# Nanobody substitutions against a Neisseria DUF2004 protein

A tyrosine flanked by isoleucines on a β-strand marks the site studied here, on a DUF2004 domain-containing protein from Neisseria. Other strand residues, a helical surface and a loop complete the site.

Target sequence: MDAFAAFLSELEKADDAARAALTEYLKRDSRYIDFHTEDTQTSRDAAKFVRTMQLIYISLWAKNPAFAVMDYMPANIESDEILAVKLHLDGSIFSIDWES

Starting nanobody (VHH) sequence: EVQLVESGGGLVQPGGSLRLSCAASGFLFLVNGMSWVRQAPGKGLEWIGRIYLLGGTNYNPSLKSLVTISRDNSKNTLYLQMNSLRAEDTATYYCATALPPRVGIEGLKYWGQGTTVTVSS

A model of the two together, with the target as the first chain:
């Protein structure tokens, strides 16, 4: 019931955790960066790339257990490609998915 | 029910400044990006910019030096600060949001009724 409110009250902390996880995801799998850096001169360093991304949307799912999805997209490039970070409401991350 | 209500428009002299507000209700403001769009008389829609959930911004390059978008999540309010206004900035100004967010205008689903800014001496 109040788990959604508790999660949202610490959104900056969740954002920090999500960005750390995105950095590790991009270090292990360069395909997302490769897709966005062709002919753009954008840095291919994972941490620098994540700093160009913005949290564009949060969806809250009242499943059992409930979870959140934080959608990230590069802000400095036109893109339809989203990295969705899926979190338990305690802030622990269980999935990162490339969606379009 | 989603509502977006713009205010703060009016008559302003060239070179002047104006801050528009957009009061939001009926949805979780905190989890949505917000956009400003304008329409000059007889012209099409022109995207001004957007602000993301945590305060990052992205602006129309042609307007970037003239505008600043901010938000106050505690008041569910979006702001547009405009400076050094010119006659060509005369327009109706709208706040808008999308689900899911996309870059550009075509994804904006919820719009306010607009507030009119007239820049004239």

Each complex is a computed model, and each binding outcome is predicted from it rather than measured. Numbering runs sequentially along each chain and follows no antibody scheme. All substitutions are in the binder, whose recognition loops are CDR1, CDR2 and CDR3. Each mutant is made from and compared with the reference, the best design so far.

## 1. Y52M and L53V

Q: How does the starting design fare with Y52M and L53V in CDR2?

A: It ranks about the same, so the reference stays. M52 keeps the tyrosine's packing against target Q54 and I56 but loses A75. The shorter V53 retains target L55 and I58 while giving up I56 and Y57. Binder V31 gains a backbone hydrogen bond with target I58, which may offset the lost packing.

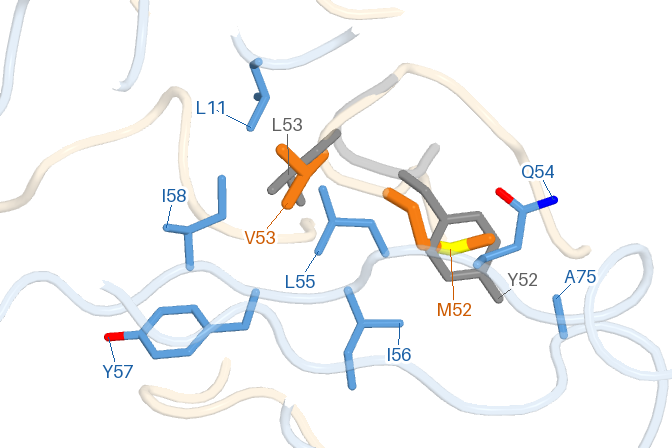
Y52M and L53V, with old side chains in gray, new ones in orange and target residues, including Q54 to I58 and A75, in blue. These views use one predicted model apiece and draw its polar contacts as dashes; the text counts only contacts that most of the models share.

## 2. L99W

Q: What does L99W in CDR3 do?

A: The prediction is level, and the substitution is set aside. L99 has no steady contact with the target, and even the much larger tryptophan only grazes target Y57.

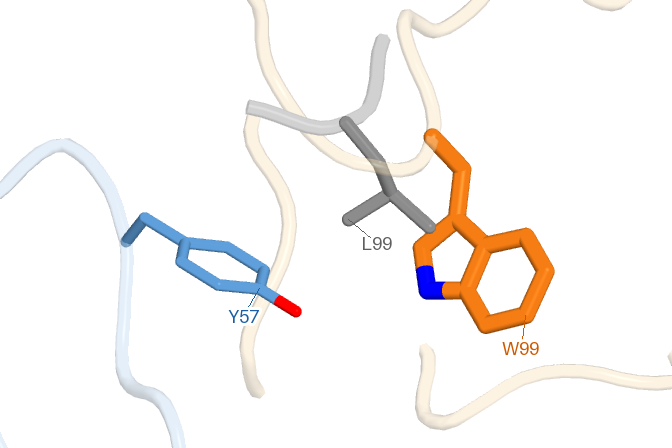
L99W beside target Y57.

## 3. Y52I and P101M

Q: What follows from Y52I in CDR2 with P101M in CDR3?

A: The mutant ranks far worse and is dropped. In the reference, Y52 lies against target Q54, I56 and A75, and P101 rests on target Y57. The mutant cannot be placed reliably, so its contacts are unknown. Losing either ring could be responsible.

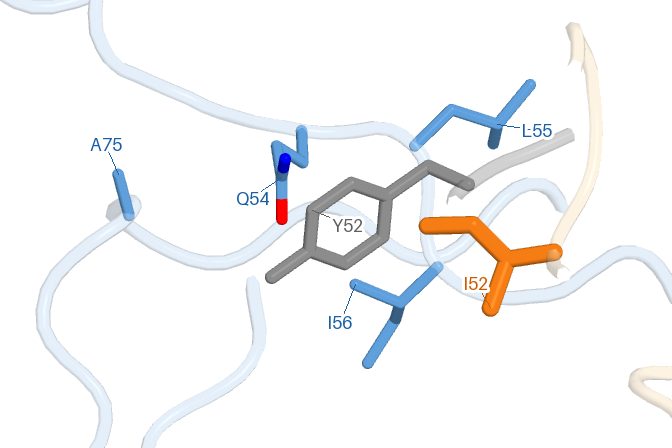
Y52I with target Q54, L55, I56 and A75.

## 4. N58K and V103H

Q: Where does N58K in CDR2, paired with V103H in CDR3, rank?

A: About even with the reference, which stands. K58 preserves the asparagine's hydrogen bond to the backbone of target A75 and adds a salt bridge with E78. Binder position 103 trades a faint touch on target S79 for faint touches on I56 and M73. The salt bridge brings no evident gain, perhaps because water competes for the charges.

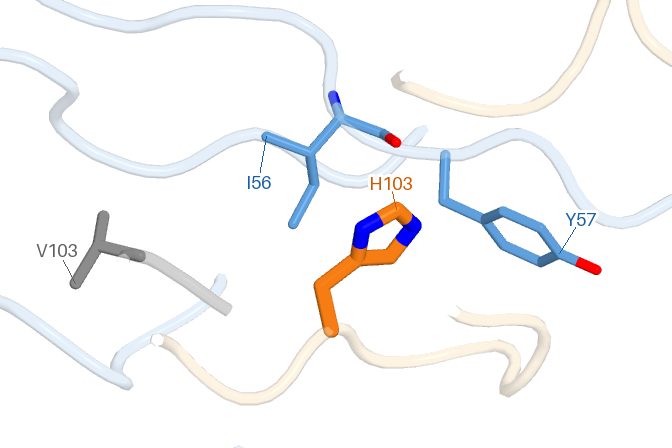
V103H near target I56 and Y57, with the old binder laid onto the new pose.

## 5. P101V

Q: How does P101V in CDR3 fare alone?

A: It comes out far behind in the prediction, and proline stays. P101 packs against target Y57, whereas the valine mutant has no dependable pose. Proline both restricts a loop's shape and sits well on aromatic rings, so either role may matter. Its loss could also be enough to explain mutant 3.

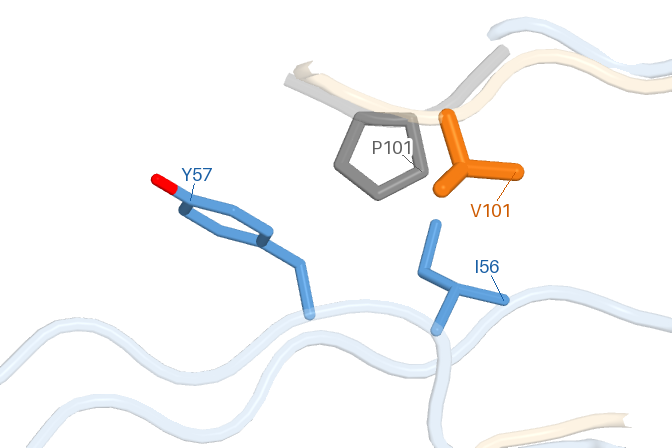
P101V with target I56 and Y57.

## 6. Y52H and G56S

Q: What happens when CDR2 carries Y52H and G56S?

A: The ranking is far worse, and neither is kept. Beforehand, Y52 covers target Q54, I56 and A75, while binder G56 brushes Q54; afterward, the model settles on no convincing complex. Histidine may be too polar for this patch, or serine may disturb a turn that needs glycine.

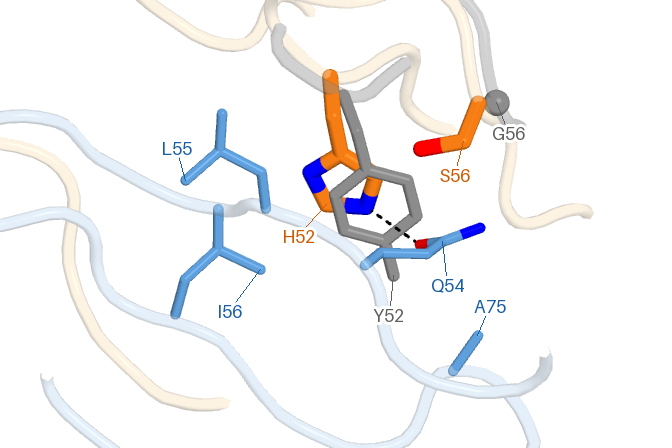
Y52H and G56S with target Q54, L55, I56 and A75.

## 7. L53V and L99G

Q: How does L53V in CDR2 combine with L99G in CDR3?

A: This mutant comes out far ahead in the prediction and becomes the reference. L53 spreads over target L55 to I58, whereas V53 packs only against L55 and I56 and forms a backbone hydrogen bond with L55. G99 just skims target Y57, but binder V31 gains a backbone bond with target I58, and binder P101 reaches target I82.

Valine favors strand geometry and may let the backbones approach, while glycine may help CDR3 settle. L53V also appears in the level mutant 1, so neither substitution can take sole credit.

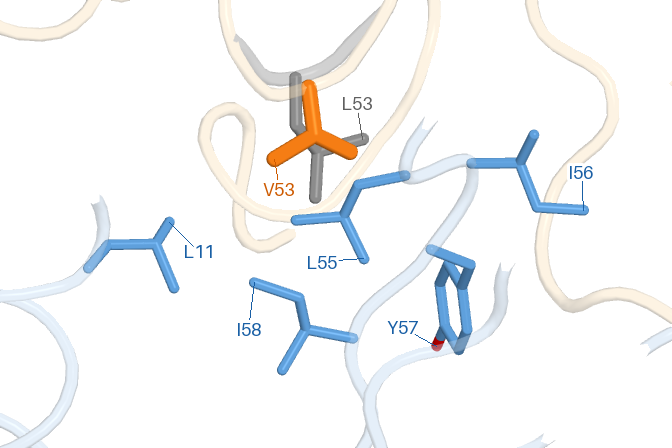
L53V among target L11 and L55 to I58.

## 8. L30Y and V53Y

Q: What is the effect of L30Y in CDR1 with V53Y in CDR2?

A: The pair ranks far worse and is discarded. In the reference, L30 contacts L8 on the target's helical surface, and V53 sits against target L55 and I56. No trustworthy pose emerges with the tyrosines. Their bulk may push the backbones apart, though either could be the cause.

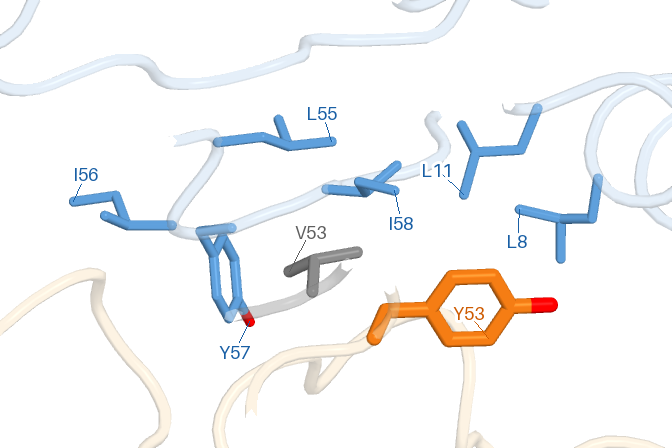
V53Y with target L8, L11 and L55 to I58.

## 9. A98S

Q: How does A98S in CDR3 compare?

A: It roughly ties, and alanine remains. Neither residue makes steady contact with the target, so the added hydroxyl has no evident partner there. Binder P100 loses its packing against target Y57 at little apparent cost.

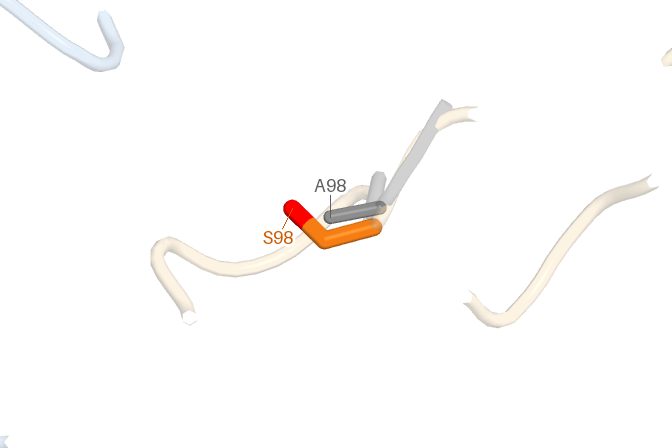
A98S, with no target residue close enough to be drawn.

## 10. G33A and R102Y

Q: What comes of G33A in CDR1 together with R102Y in CDR3?

A: The mutant ranks better, and both substitutions enter the reference. Where G33 only grazes target I56, A33 packs against it and makes a backbone hydrogen bond. R102 scarcely reaches target S100, but Y102 lies against target I56, Y57, M73 and I82, with a backbone hydrogen bond to D80. An aromatic ring plausibly suits this largely nonpolar patch, although both substitutions may contribute.

Elsewhere, binder Y52 gains target L55, and binder V103 gains target E78 and S79. Binder P100 and P101 lose target Y57 and I82, respectively.

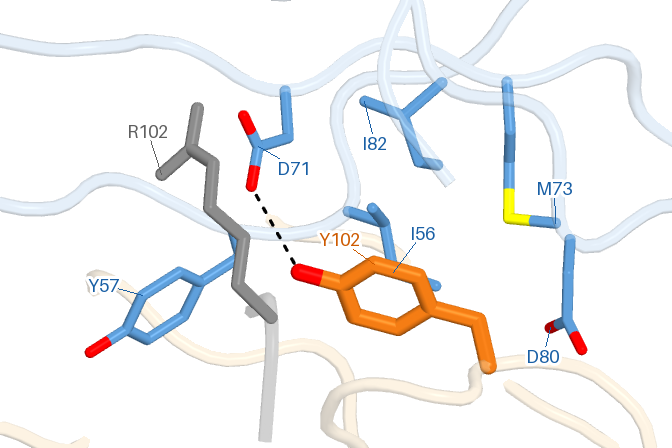
R102Y with target I56, Y57, M73, D80 and I82, the old binder laid onto the new pose.

## 11. V31T

Q: Where does V31T in CDR1 place?

A: Essentially level, so valine is retained. Threonine has a similar branched shape and keeps both the packing against target L8 and I58 and the backbone bond with I58. Binder V103 slips off target E78 and S79 without a clear penalty.

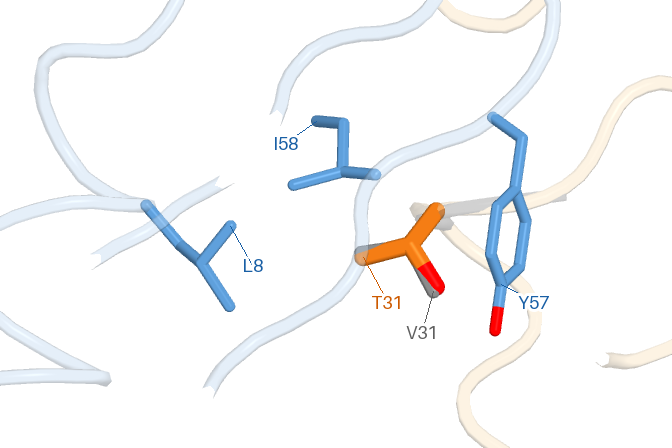
V31T with target L8, Y57 and I58.

## 12. V31L and Y102R

Q: How do V31L in CDR1 and Y102R in CDR3 fare together?

A: They come out behind in the prediction and are not kept. L31 holds the valine's contacts and adds target L60, while R102 exchanges the tyrosine's broad packing for a salt bridge with target D71. Binder L30 and V103 lose target L8 and E78, respectively, although binder V53 and P100 gain I58 and Y57. Losing the aromatic ring is a plausible cause, consistent with mutant 10, but leucine may also unsettle CDR1.

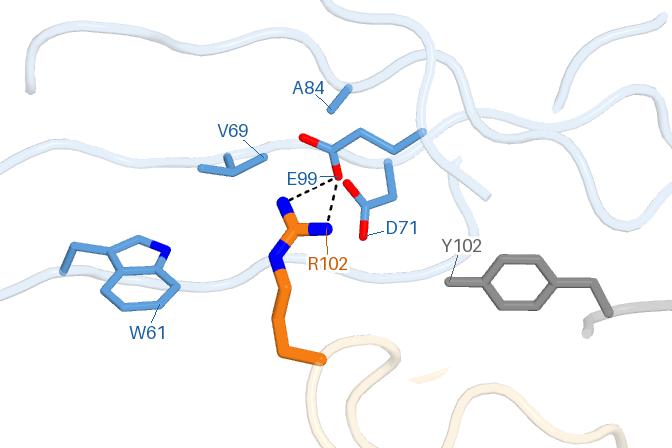
Y102R with target W61, V69, D71, A84 and E99, the old binder laid onto the new pose.

## 13. A33W

Q: What does A33W in CDR1 do?

A: It ranks worse, leaving the reference unchanged. Tryptophan keeps alanine's packing and backbone bond with target I56 but finds no further partner. Binder Y52 loses target L55 and binder V103 loses target E78, suggesting that the large ring displaces its neighbors.

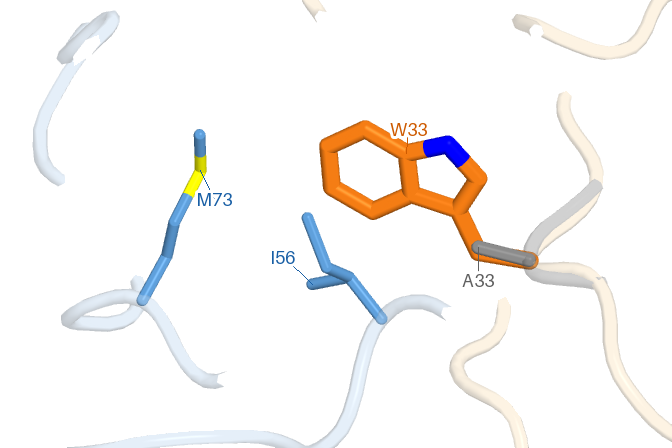
A33W beside target I56 and M73.

## 14. N58L

Q: What is the outcome of N58L in CDR2?

A: The ranking hardly moves, and asparagine stays. In this reference N58 has no steady target contact, and leucine only brushes A75 in the target's loop. Binder Y102 loses its packing against target Y57 with little consequence.

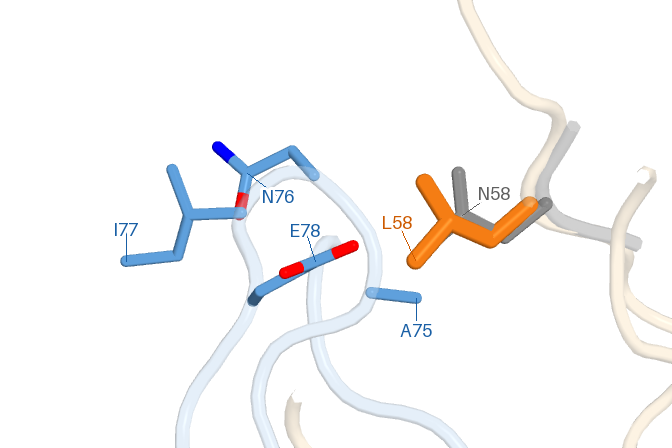
N58L near target A75, N76, I77 and E78.

## 15. R50D

Q: How does the design respond to R50D in CDR2?

A: It falls behind in the prediction, so arginine is kept. R50 packs against target I56, probably through the nonpolar part of its long side chain, while the short, negative aspartate makes no steady contact. Binder Y52 also loses target L55, and binder Y102 loses target Y57 and I82, so arginine may support the surrounding packing.

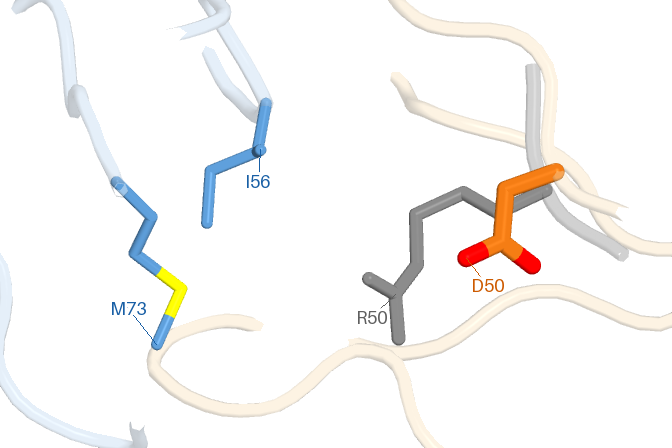
R50D with target I56 and M73.

## 16. Y52F and N58S

Q: Where do Y52F and N58S, both in CDR2, leave the design?

A: On a par with the reference, which stays. F52 keeps target Q54, L55, I56 and M73 and adds A75, suggesting that the tyrosine hydroxyl is dispensable. S58 forms a hydrogen bond to the backbone of target A75 that N58 lacks here, without evident benefit.

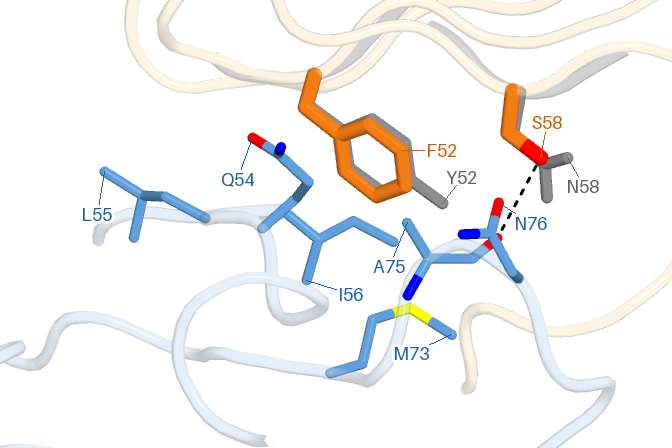
Y52F and N58S with target Q54 to I56, M73, A75 and N76.

## 17. P100G

Q: What follows from P100G in CDR3?

A: The mutant comes out ahead in the prediction and is the new reference. P100 has no steady contact, and glycine only skims target Y57. The neighboring P101, however, now packs against target Y57, D71 and I82, while binder Y102 gives up target I56 and Y57 and binder Y52 gives up target L55. Glycine's flexibility probably lets the loop seat P101 more fully.

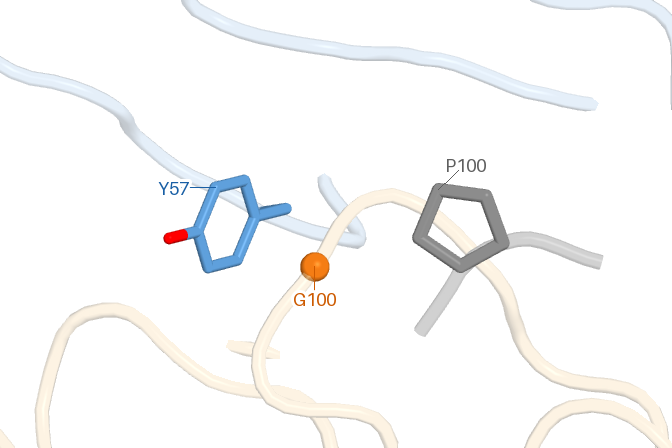
P100G beside target Y57, with the old binder laid onto the new pose.

## 18. V53N and V103I

Q: How does V53N in CDR2 rank alongside V103I in CDR3?

A: Far worse, and both valines stay. In the reference each packs against target I56, and V53 also packs and pairs its backbone with target L55. The mutant's placement is too uncertain to read contacts from. A polar amide on this hydrophobic strand is a likely cause, but the larger isoleucine cannot be excluded.

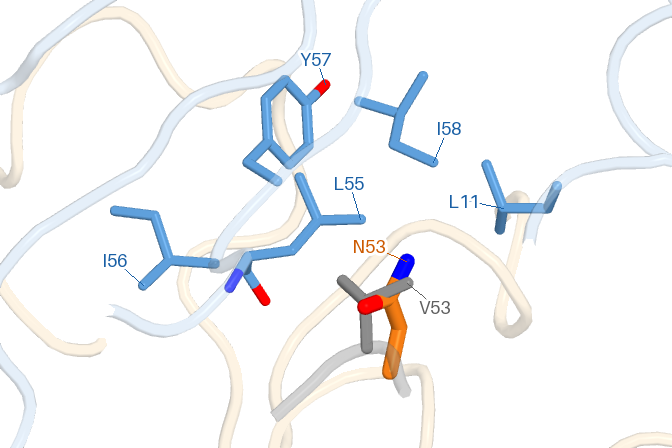
V53N with target L11 and L55 to I58, the mutant laid onto the earlier design's pose.

## 19. A33R

Q: What happens with A33R in CDR1?

A: This mutant ranks worse, and alanine is retained. Arginine still packs against target I56 but loses the backbone hydrogen bond to it, and binder V103 loses contact with the same residue. As with tryptophan, the side chain may be too large for the space.

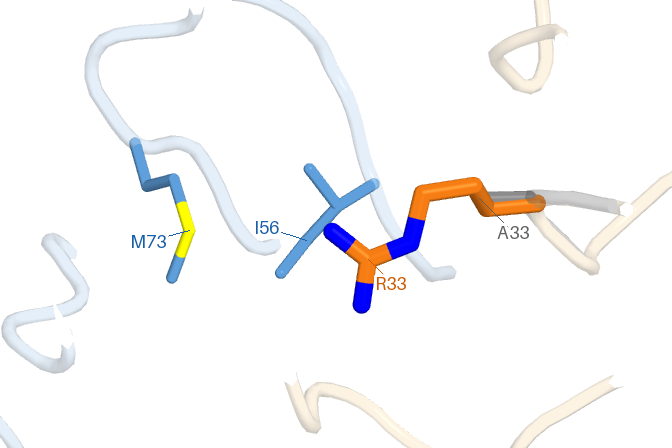
A33R beside target I56 and M73.

## The best design and what the target wants

Mutant 17 is the best overall: EVQLVESGGGLVQPGGSLRLSCAASGFLFLVNAMSWVRQAPGKGLEWIGRIYVLGGTNYNPSLKSLVTISRDNSKNTLYLQMNSLRAEDTATYYCATAGGPYVGIEGLKYWGQGTTVTVSS

It carries G33A, L53V, L99G, P100G and R102Y, ranks far better than the start and has a confidently predicted interface.

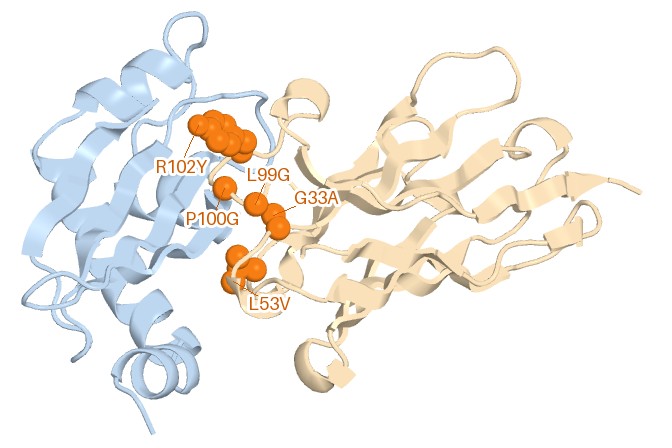
The whole final complex, with the target in pale blue, the binder in pale orange and side chains that differ from the start as orange spheres.

The predictions favor a binder that pairs its backbone with the target's strand: binder V31 with target I58, A33 with I56, and V53 with L55. Compact side chains suit these positions, namely valine or threonine at 31, alanine at 33 and valine at 53. Around them, binder L30 covers target L8, and binder L54 covers target L11, D15 and L55. Binder position 52 accepts tyrosine, phenylalanine or methionine against target Q54 and I56, and arginine is favored over aspartate at 50.

In CDR3, the predictions favor proline at 101 against target Y57, D71 and I82, preceded by glycines. Tyrosine at 102 accompanies better rankings, but it is never tested alone and is not among the final design's main contacts.

The clearest things to avoid are replacing P101, placing a large side chain at 33 and putting aspartate at 50. Tyrosine or asparagine at 53, and histidine or isoleucine at 52, are also suspect, though each appears only with another substitution. Extra polar contacts from binder position 58 bring no evident gain in predicted binding.